Student: How does a nanobody grip a patch where hydrophobic side chains lie among charged ones, mostly on loops? The target is small ribosomal subunit protein uS19.

Target sequence: MPRSIKKGPFVDNHLIKKVEKAVAGNDKRPIKTWSRRSMIVPEMVGLTIAVHNGRLHVPVYVTENMVGYKLGEFAATRTFRGHSGDRKAKGAEESKASE

Starting nanobody: QVQLQESGGGLVQAGGSLRLSCVASGRITDGDLDVWFRQAPGKERKFVAAIWLSSIKNAESVKGRFTISRDNAKNTVHLQMNSLKPEDTAVYYCHSIYADTEEKYWGKGTQVTVSS

Co-folded model of the target and the binder:
Amino acid sequence: MPRSIKKGPFVDNHLIKKVEKAVAGNDKRPIKTWSRRSMIVPEMVGLTIAVHNGRLHVPVYVTENMVGYKLGEFAATRTFRGHSGDRKAKGAEESKASE
Amino acid sequence: QVQLQESGGGLVQAGGSLRLSCVASGRITDGDLDVWFRQAPGKERKFVAAIWLSSIKNAESVKGRFTISRDNAKNTVHLQMNSLKPEDTAVYYCHSIYADTEEKYWGKGTQVTVSS
């Protein structure tokens, strides 16, 4: 069967529009979003995207190695208690970097 | 189930060029995210280049030397590697995230070795 021919995968339209404007204007101010489900795409690299985790916007500095992951993977929800280090264990390590 | 197969690796002298290809067993579209990663022995896998729609991003270490492209008619993603350096020696992997299914696939890798 043929795959869908839809363009624009899993990046919410409101988010990609903000990203496009920031890139065009060379604007490095953080972009707030609730879109945890959006995929990190190449245009986002070098930007800071503040992703809501259910309680607050967690600033995520987007690096090259994050491309292809979802934004929510870097803004852990606050439902986990008794676990050590889940924020510290994020692969891109910006949760541990000076924020 | 989609399979990704890299080819085009090999041994090349510093300053030389290689063109890697990643052939998908299924149709690809511009909406898919296609990425090249590389992994040197004993090191973590590192981003090399990505393409999504008309957007391209290269790792800083390869800017101006590597070019990612996509040929949807042949279900192929390419990485043109110019001005190769010994530091580029690694196994190169293609990685695809499909827009319609959100499924993620990895190729098995192709070895690139750059000698001085």

Tutor: It has to cover nonpolar surface without cutting polar groups off from water or a partner. All structures and outcomes here are computed, not measured. Numbering runs sequentially along each chain, not by an antibody scheme. Each step is compared with the template, the best design so far.

Student: The first edit is the binder's Leu33 to Ile, in CDR1. What happens?

Tutor: It ranks about the same, so the template stays. Leu33 rests against the target's Met39, Pro42 and Val67. In a shifted pose, Ile meets Phe10, Val41 and Val67, while the binder's framework residue Phe47 leaves Val67. These hydrophobic gains and losses may cancel.

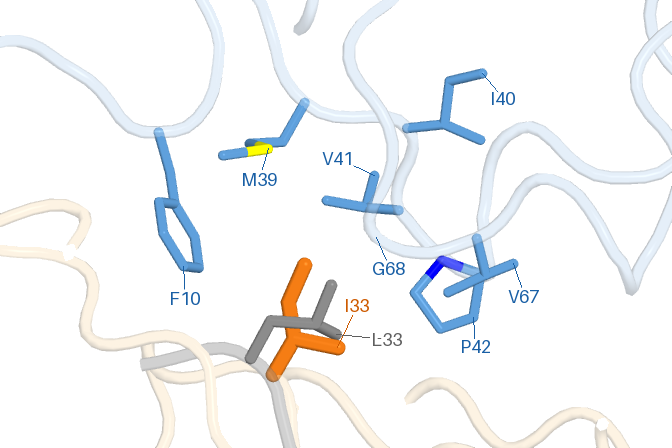
Leu33 to Ile near the target's Phe10, Met39, Val41, Pro42 and Val67, with the old side chain gray, the new one orange and target residues blue. Each close-up shows one of several predicted models, with close polar atoms joined by dashes; some don't hold up in repeat predictions, and the text doesn't count them.

Student: What about Glu102 to Trp, in CDR3?

Tutor: Predicted affinity rises, and Trp102 enters the template. Glu only grazes the target's Phe10 and Lys70. Trp lies against Lys7, Pro9, Phe10, Met39 and Lys70, and hydrogen-bonds to the Gly8 backbone. The binder's Leu33, Trp52 and Ile97 also reach Phe10, though Trp52 leaves the target's Val11 and Ala99 leaves its Pro9. A broad ring with an NH donor plausibly suits this mix of nonpolar surface and exposed backbone.

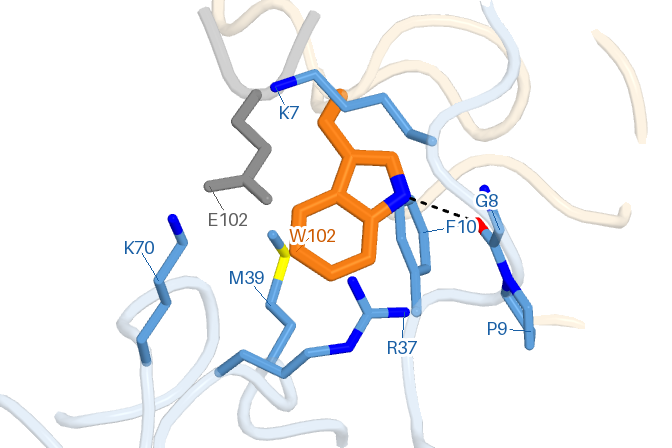
Glu102 to Trp beside the target's Lys7, Gly8, Pro9, Phe10, Met39 and Lys70.

Student: And Ala50 to Asn together with Trp52 to Phe, both in CDR2?

Tutor: The pair ranks far worse and is dropped. In the template, Ala50 brushes the target's Pro42 and Val67, and Trp52 covers Phe10, Ile16, Val41 and Pro42. The variant has no reliable pose, and this step cannot divide the blame.

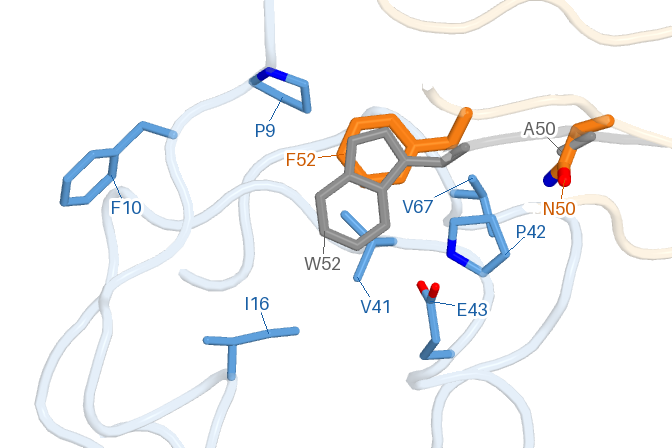
Ala50 to Asn and Trp52 to Phe near the target's Phe10, Ile16, Val41, Pro42 and Val67.

Student: Then what does Trp52 to Phe do alone?

Tutor: Computed binding goes down sharply, again with an uncertain placement. Phe is still aromatic, but it may be too small to span the target's surface from Phe10 and Ile16 to Pro42. Trp stays.

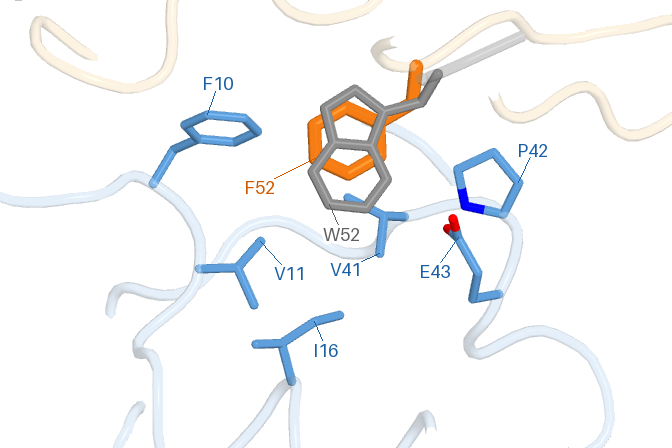
Trp52 to Phe beside the target's Phe10, Ile16, Val41 and Pro42.

Student: And Ala50 to Asn alone?

Tutor: That also ranks far worse, so either edit is enough to hurt. There is no trustworthy pose to inspect, but a larger, polar amide probably sits poorly beside the target's nonpolar Pro42 and Val67. Ala stays.

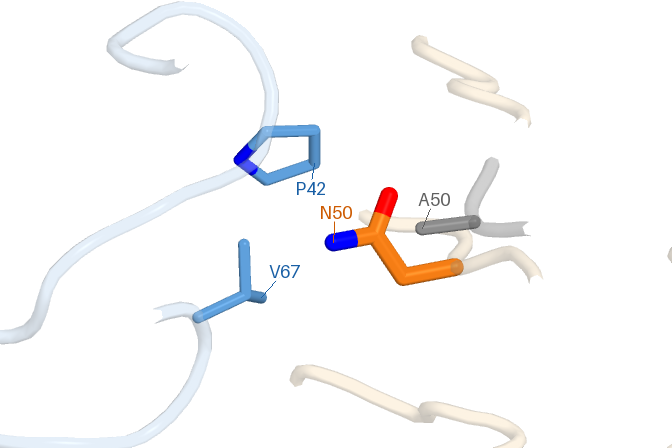
Ala50 to Asn near the target's Pro42 and Val67.

Student: How does Leu33 to Ile fare with Trp102 present?

Tutor: Predicted affinity falls, and Leu remains. Ile keeps Leu's contacts with the target's Phe10, Pro42 and Val67 and adds Met39 and Val41, while the binder's Ala50 settles against Pro42. However, Phe47 loses Val67 and Asn65, including a backbone hydrogen bond to the latter. That loss may outweigh the local gain.

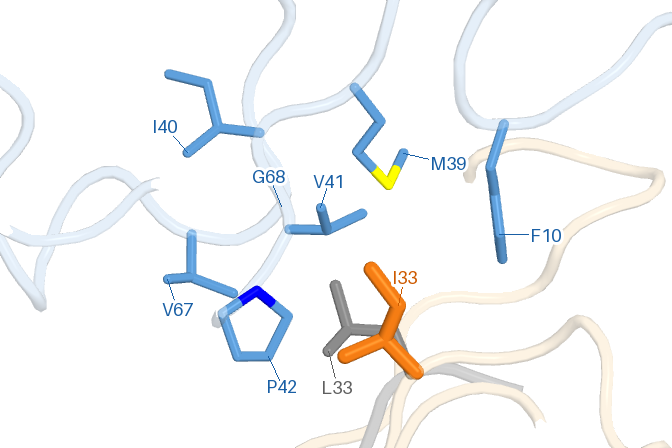
Leu33 to Ile among the target's Phe10, Met39, Val41, Pro42 and Val67.

Student: What follows from Trp102 to Phe?

Tutor: It ranks worse and cannot be placed with confidence, so Trp is kept. Phe offers less ring surface and has no NH for the target's Gly8 backbone. Either shortfall could matter.

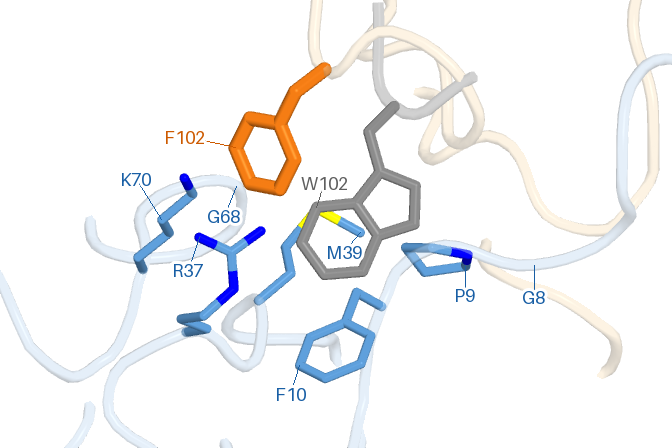
Trp102 to Phe near the target's Gly8, Pro9, Phe10, Met39 and Lys70.

Student: Nearby in CDR3, what about Asp100 to Pro?

Tutor: Predicted affinity falls steeply, and the edit is discarded. Asp100 has only glancing contact with the target's Lys7, and the variant's pose is unresolved. Proline restricts the backbone and removes its NH, which might disrupt the loop carrying Trp102.

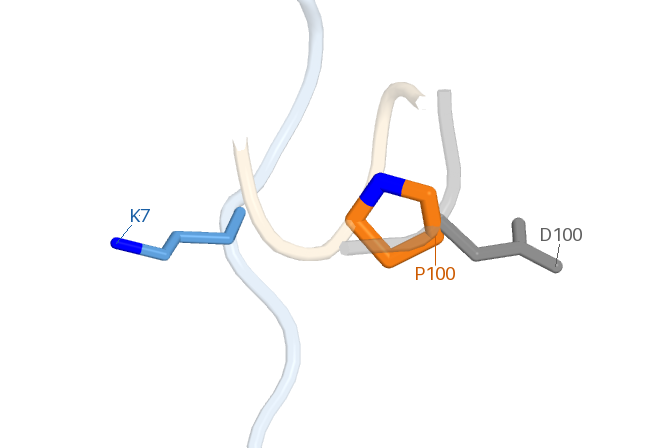
Asp100 to Pro beside the target's Lys7, with the variant laid onto the earlier design's pose.

Student: And its neighbor, Thr101 to Gln?

Tutor: Computed binding goes down, so Thr stays. Thr skims the target's Lys7, whereas Gln finds no lasting partner. The binder's Ala99 gains a backbone hydrogen bond with Gly8, and Trp52 regains Val11, but Leu33, Trp52 and Ile97 all lose Phe10. Uncovering that ring is a plausible cost.

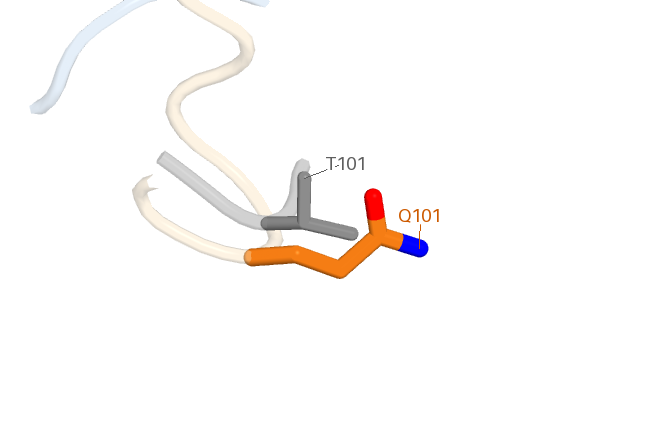
Thr101 to Gln, with the old binder laid onto the new pose and no target residue close enough to be drawn.

Student: Suppose Val35 to Tyr, in CDR1, comes with Asn58 to Tyr, in CDR2?

Tutor: The design ranks far worse, and neither edit is kept. Val35 lightly touches the target's Val67, as Asn58 does Glu64. No dependable pose emerges with the tyrosines. Crowding is possible, but neither can be singled out.

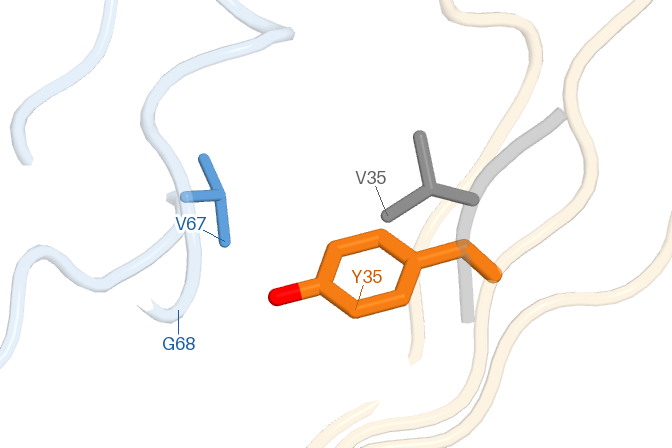
Val35 to Tyr near the target's Val67 and Gly68.

Student: What does Ser55 to Phe do, in CDR2?

Tutor: Computed binding goes up, and Phe55 joins the template. Ser is only marginally in touch with the target's Pro42 and Glu43 here, while Phe leans on Glu43, in a helix. Glutamate has nonpolar carbons below its charged tip, and the ring may be covering those.

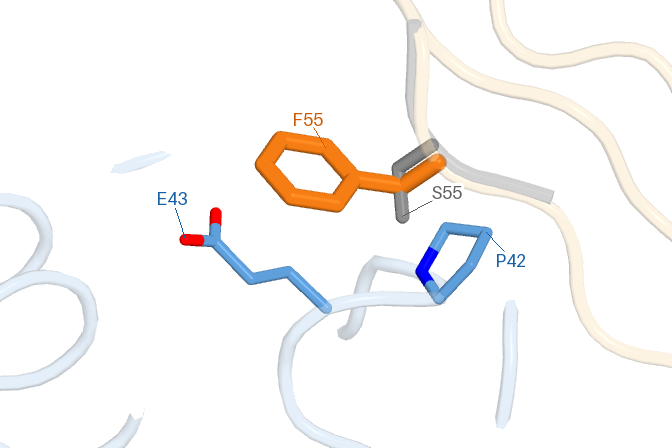
Ser55 to Phe beside the target's Pro42 and Glu43.

Student: And Leu33 to Ile on this template?

Tutor: It ranks better and is carried forward. Ile keeps the target's Phe10 and Pro42, gives up Val67, and adds Met39 and Val41. The binder's Ala50 closes on Pro42 and Trp52 reaches Glu43, while Phe47 loses packing against Asn65 and Val67.

Only Phe55 distinguishes this from the previous Ile33 variant. The contacts don't fully explain the reversal, but the value of Ile's branched shape seems to depend on how the rest of the binder sits.

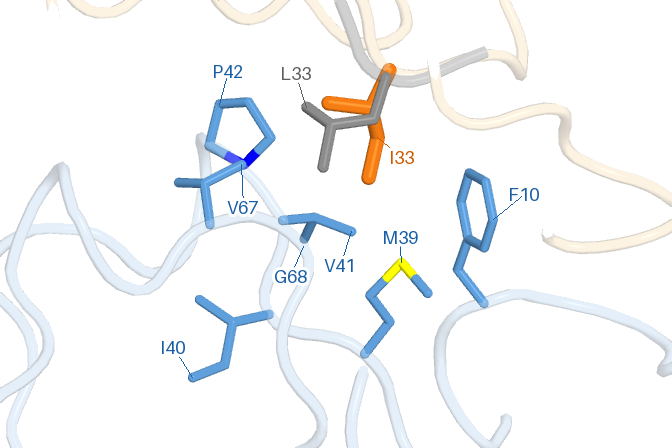
Leu33 to Ile amid the target's Phe10, Met39, Val41, Pro42 and Val67.

Student: With Ile33 in place, how does Ala50 to Asn do?

Tutor: Predicted affinity falls a long way, so Ala is retained. Its methyl group now nestles against the target's Pro42, probably leaving little room for an amide. The variant yields no convincing pose.

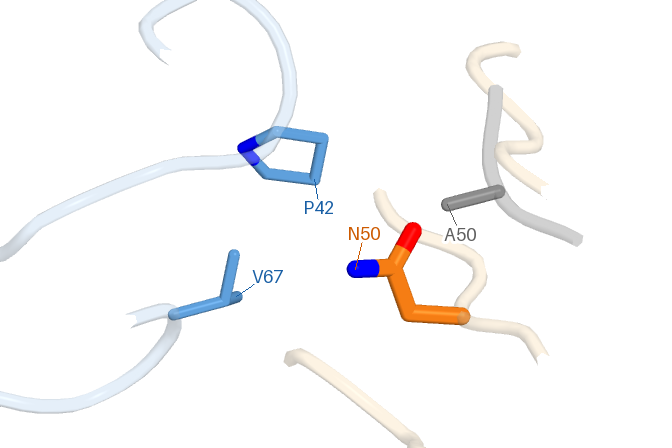
Ala50 to Asn beside the target's Pro42 and Val67.

Student: What about Trp52 to Met?

Tutor: It ranks far worse, and Trp remains. Met keeps the target's Val41, Pro42 and Glu43 and picks up Pro9, but lets go of Phe10 and Ile16. The pose shifts: the binder's Ile33 and Ile97 trade Phe10 for Val67, Phe55 gains Pro42, and Asp100 loses a backbone hydrogen bond with Lys7. Together with the Phe result, this suggests that the position needs Trp's breadth as well as its hydrophobicity.

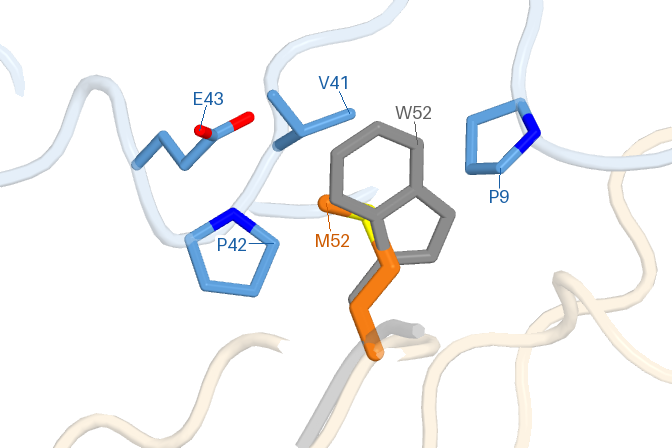
Trp52 to Met near the target's Pro9, Val41, Pro42 and Glu43, with the old binder laid onto the new pose.

Student: And Ala59 to Pro, in CDR2?

Tutor: Computed binding goes down by a large margin, so Ala stays. Both residues merely graze the target's Glu64, so contacts don't explain it. Proline may strain the binder's backbone.

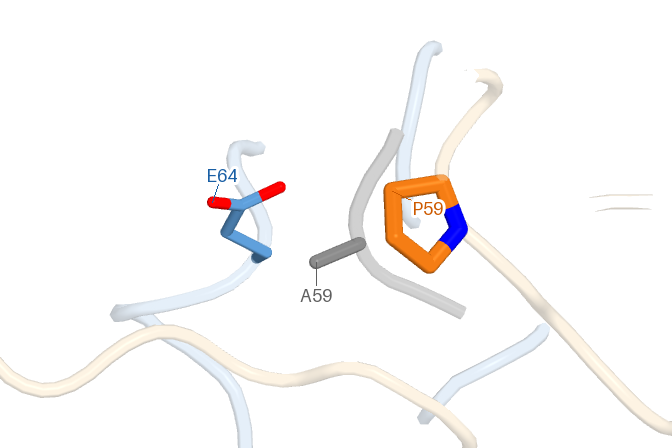
Ala59 to Pro near the target's Glu64.

Student: What about Lys57 to Arg, in CDR2, with Tyr98 to Ile, in CDR3?

Tutor: Predicted affinity rises, and both enter the template. Lys57 contacts the target's Val45. Arg keeps that, extends over Pro42 and hydrogen-bonds to its backbone, a job that suits the guanidinium group's reach. Residue 98 only brushes the target's Phe10, whether Tyr or Ile. The visible change is at Arg57, but neither edit is tested alone, so the credit belongs to the pair.

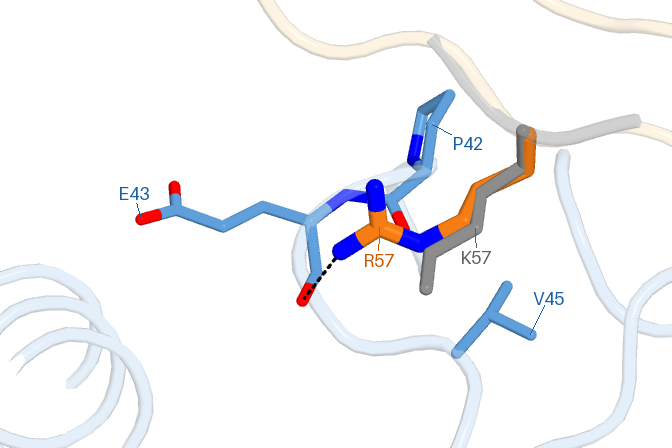
Lys57 to Arg beside the target's Pro42, Glu43 and Val45.

Student: And Ala50 to Asn in this setting?

Tutor: It ranks far worse and is not kept. Asn presses against the target's Pro42, which Ala only skims here. The binder's Ile33 gains Val67, but Arg57 loses both its packing and its hydrogen bond at Pro42. Since Asn also hurts without Arg57, a poor fit beside Pro42 is the likelier common cause.

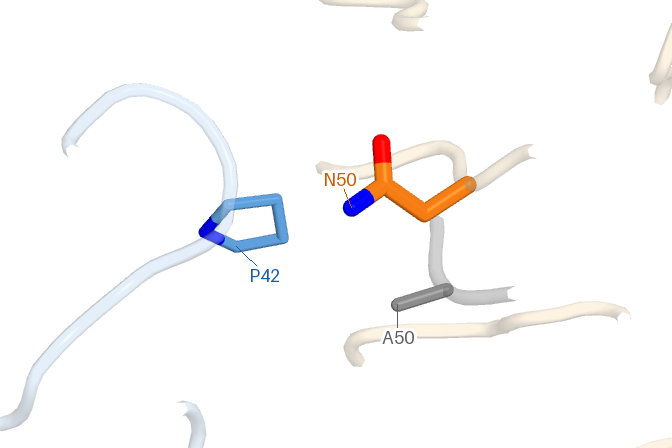
Ala50 to Asn next to the target's Pro42.

Student: Which design comes out best overall?

Tutor: The one carrying Ile33, Phe55, Arg57, Ile98 and Trp102. It ranks far better than the start, and its interface is predicted with confidence.

Final sequence: QVQLQESGGGLVQAGGSLRLSCVASGRITDGDIDVWFRQAPGKERKFVAAIWLSFIRNAESVKGRFTISRDNAKNTVHLQMNSLKPEDTAVYYCHSIIADTWEKYWGKGTQVTVSS

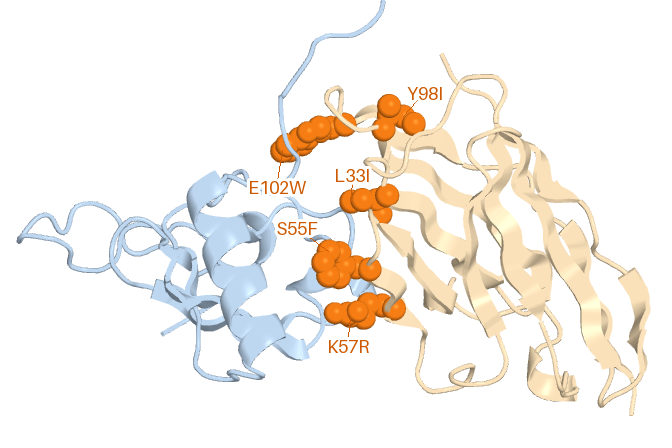
The whole final complex, with the target pale blue, the binder pale orange and side chains that differ from the start as orange spheres.

Student: So what does this target want from a binder?

Tutor: The predictions favor hydrophobic cover for the target's Phe10, Met39, Val41 and Pro42. The binder supplies it with Trp at both 52 and 102, supported by Ile97 and, depending on context, Ile33. At the edge, they favor Phe55 against the target's Glu43, and Arg57, tested only with Ile98, at the Pro42 backbone.

Exposed target backbone offers further anchors: the binder's Asp100 hydrogen-bonds with Lys7 and Gly8, Trp102 with Gly8, and Lys104 with Gly68. The predictions also favor keeping position 50 small and nonpolar, and avoiding smaller replacements for either Trp, proline at 59 or 100, Gln at 101, and paired tyrosines at 35 and 58.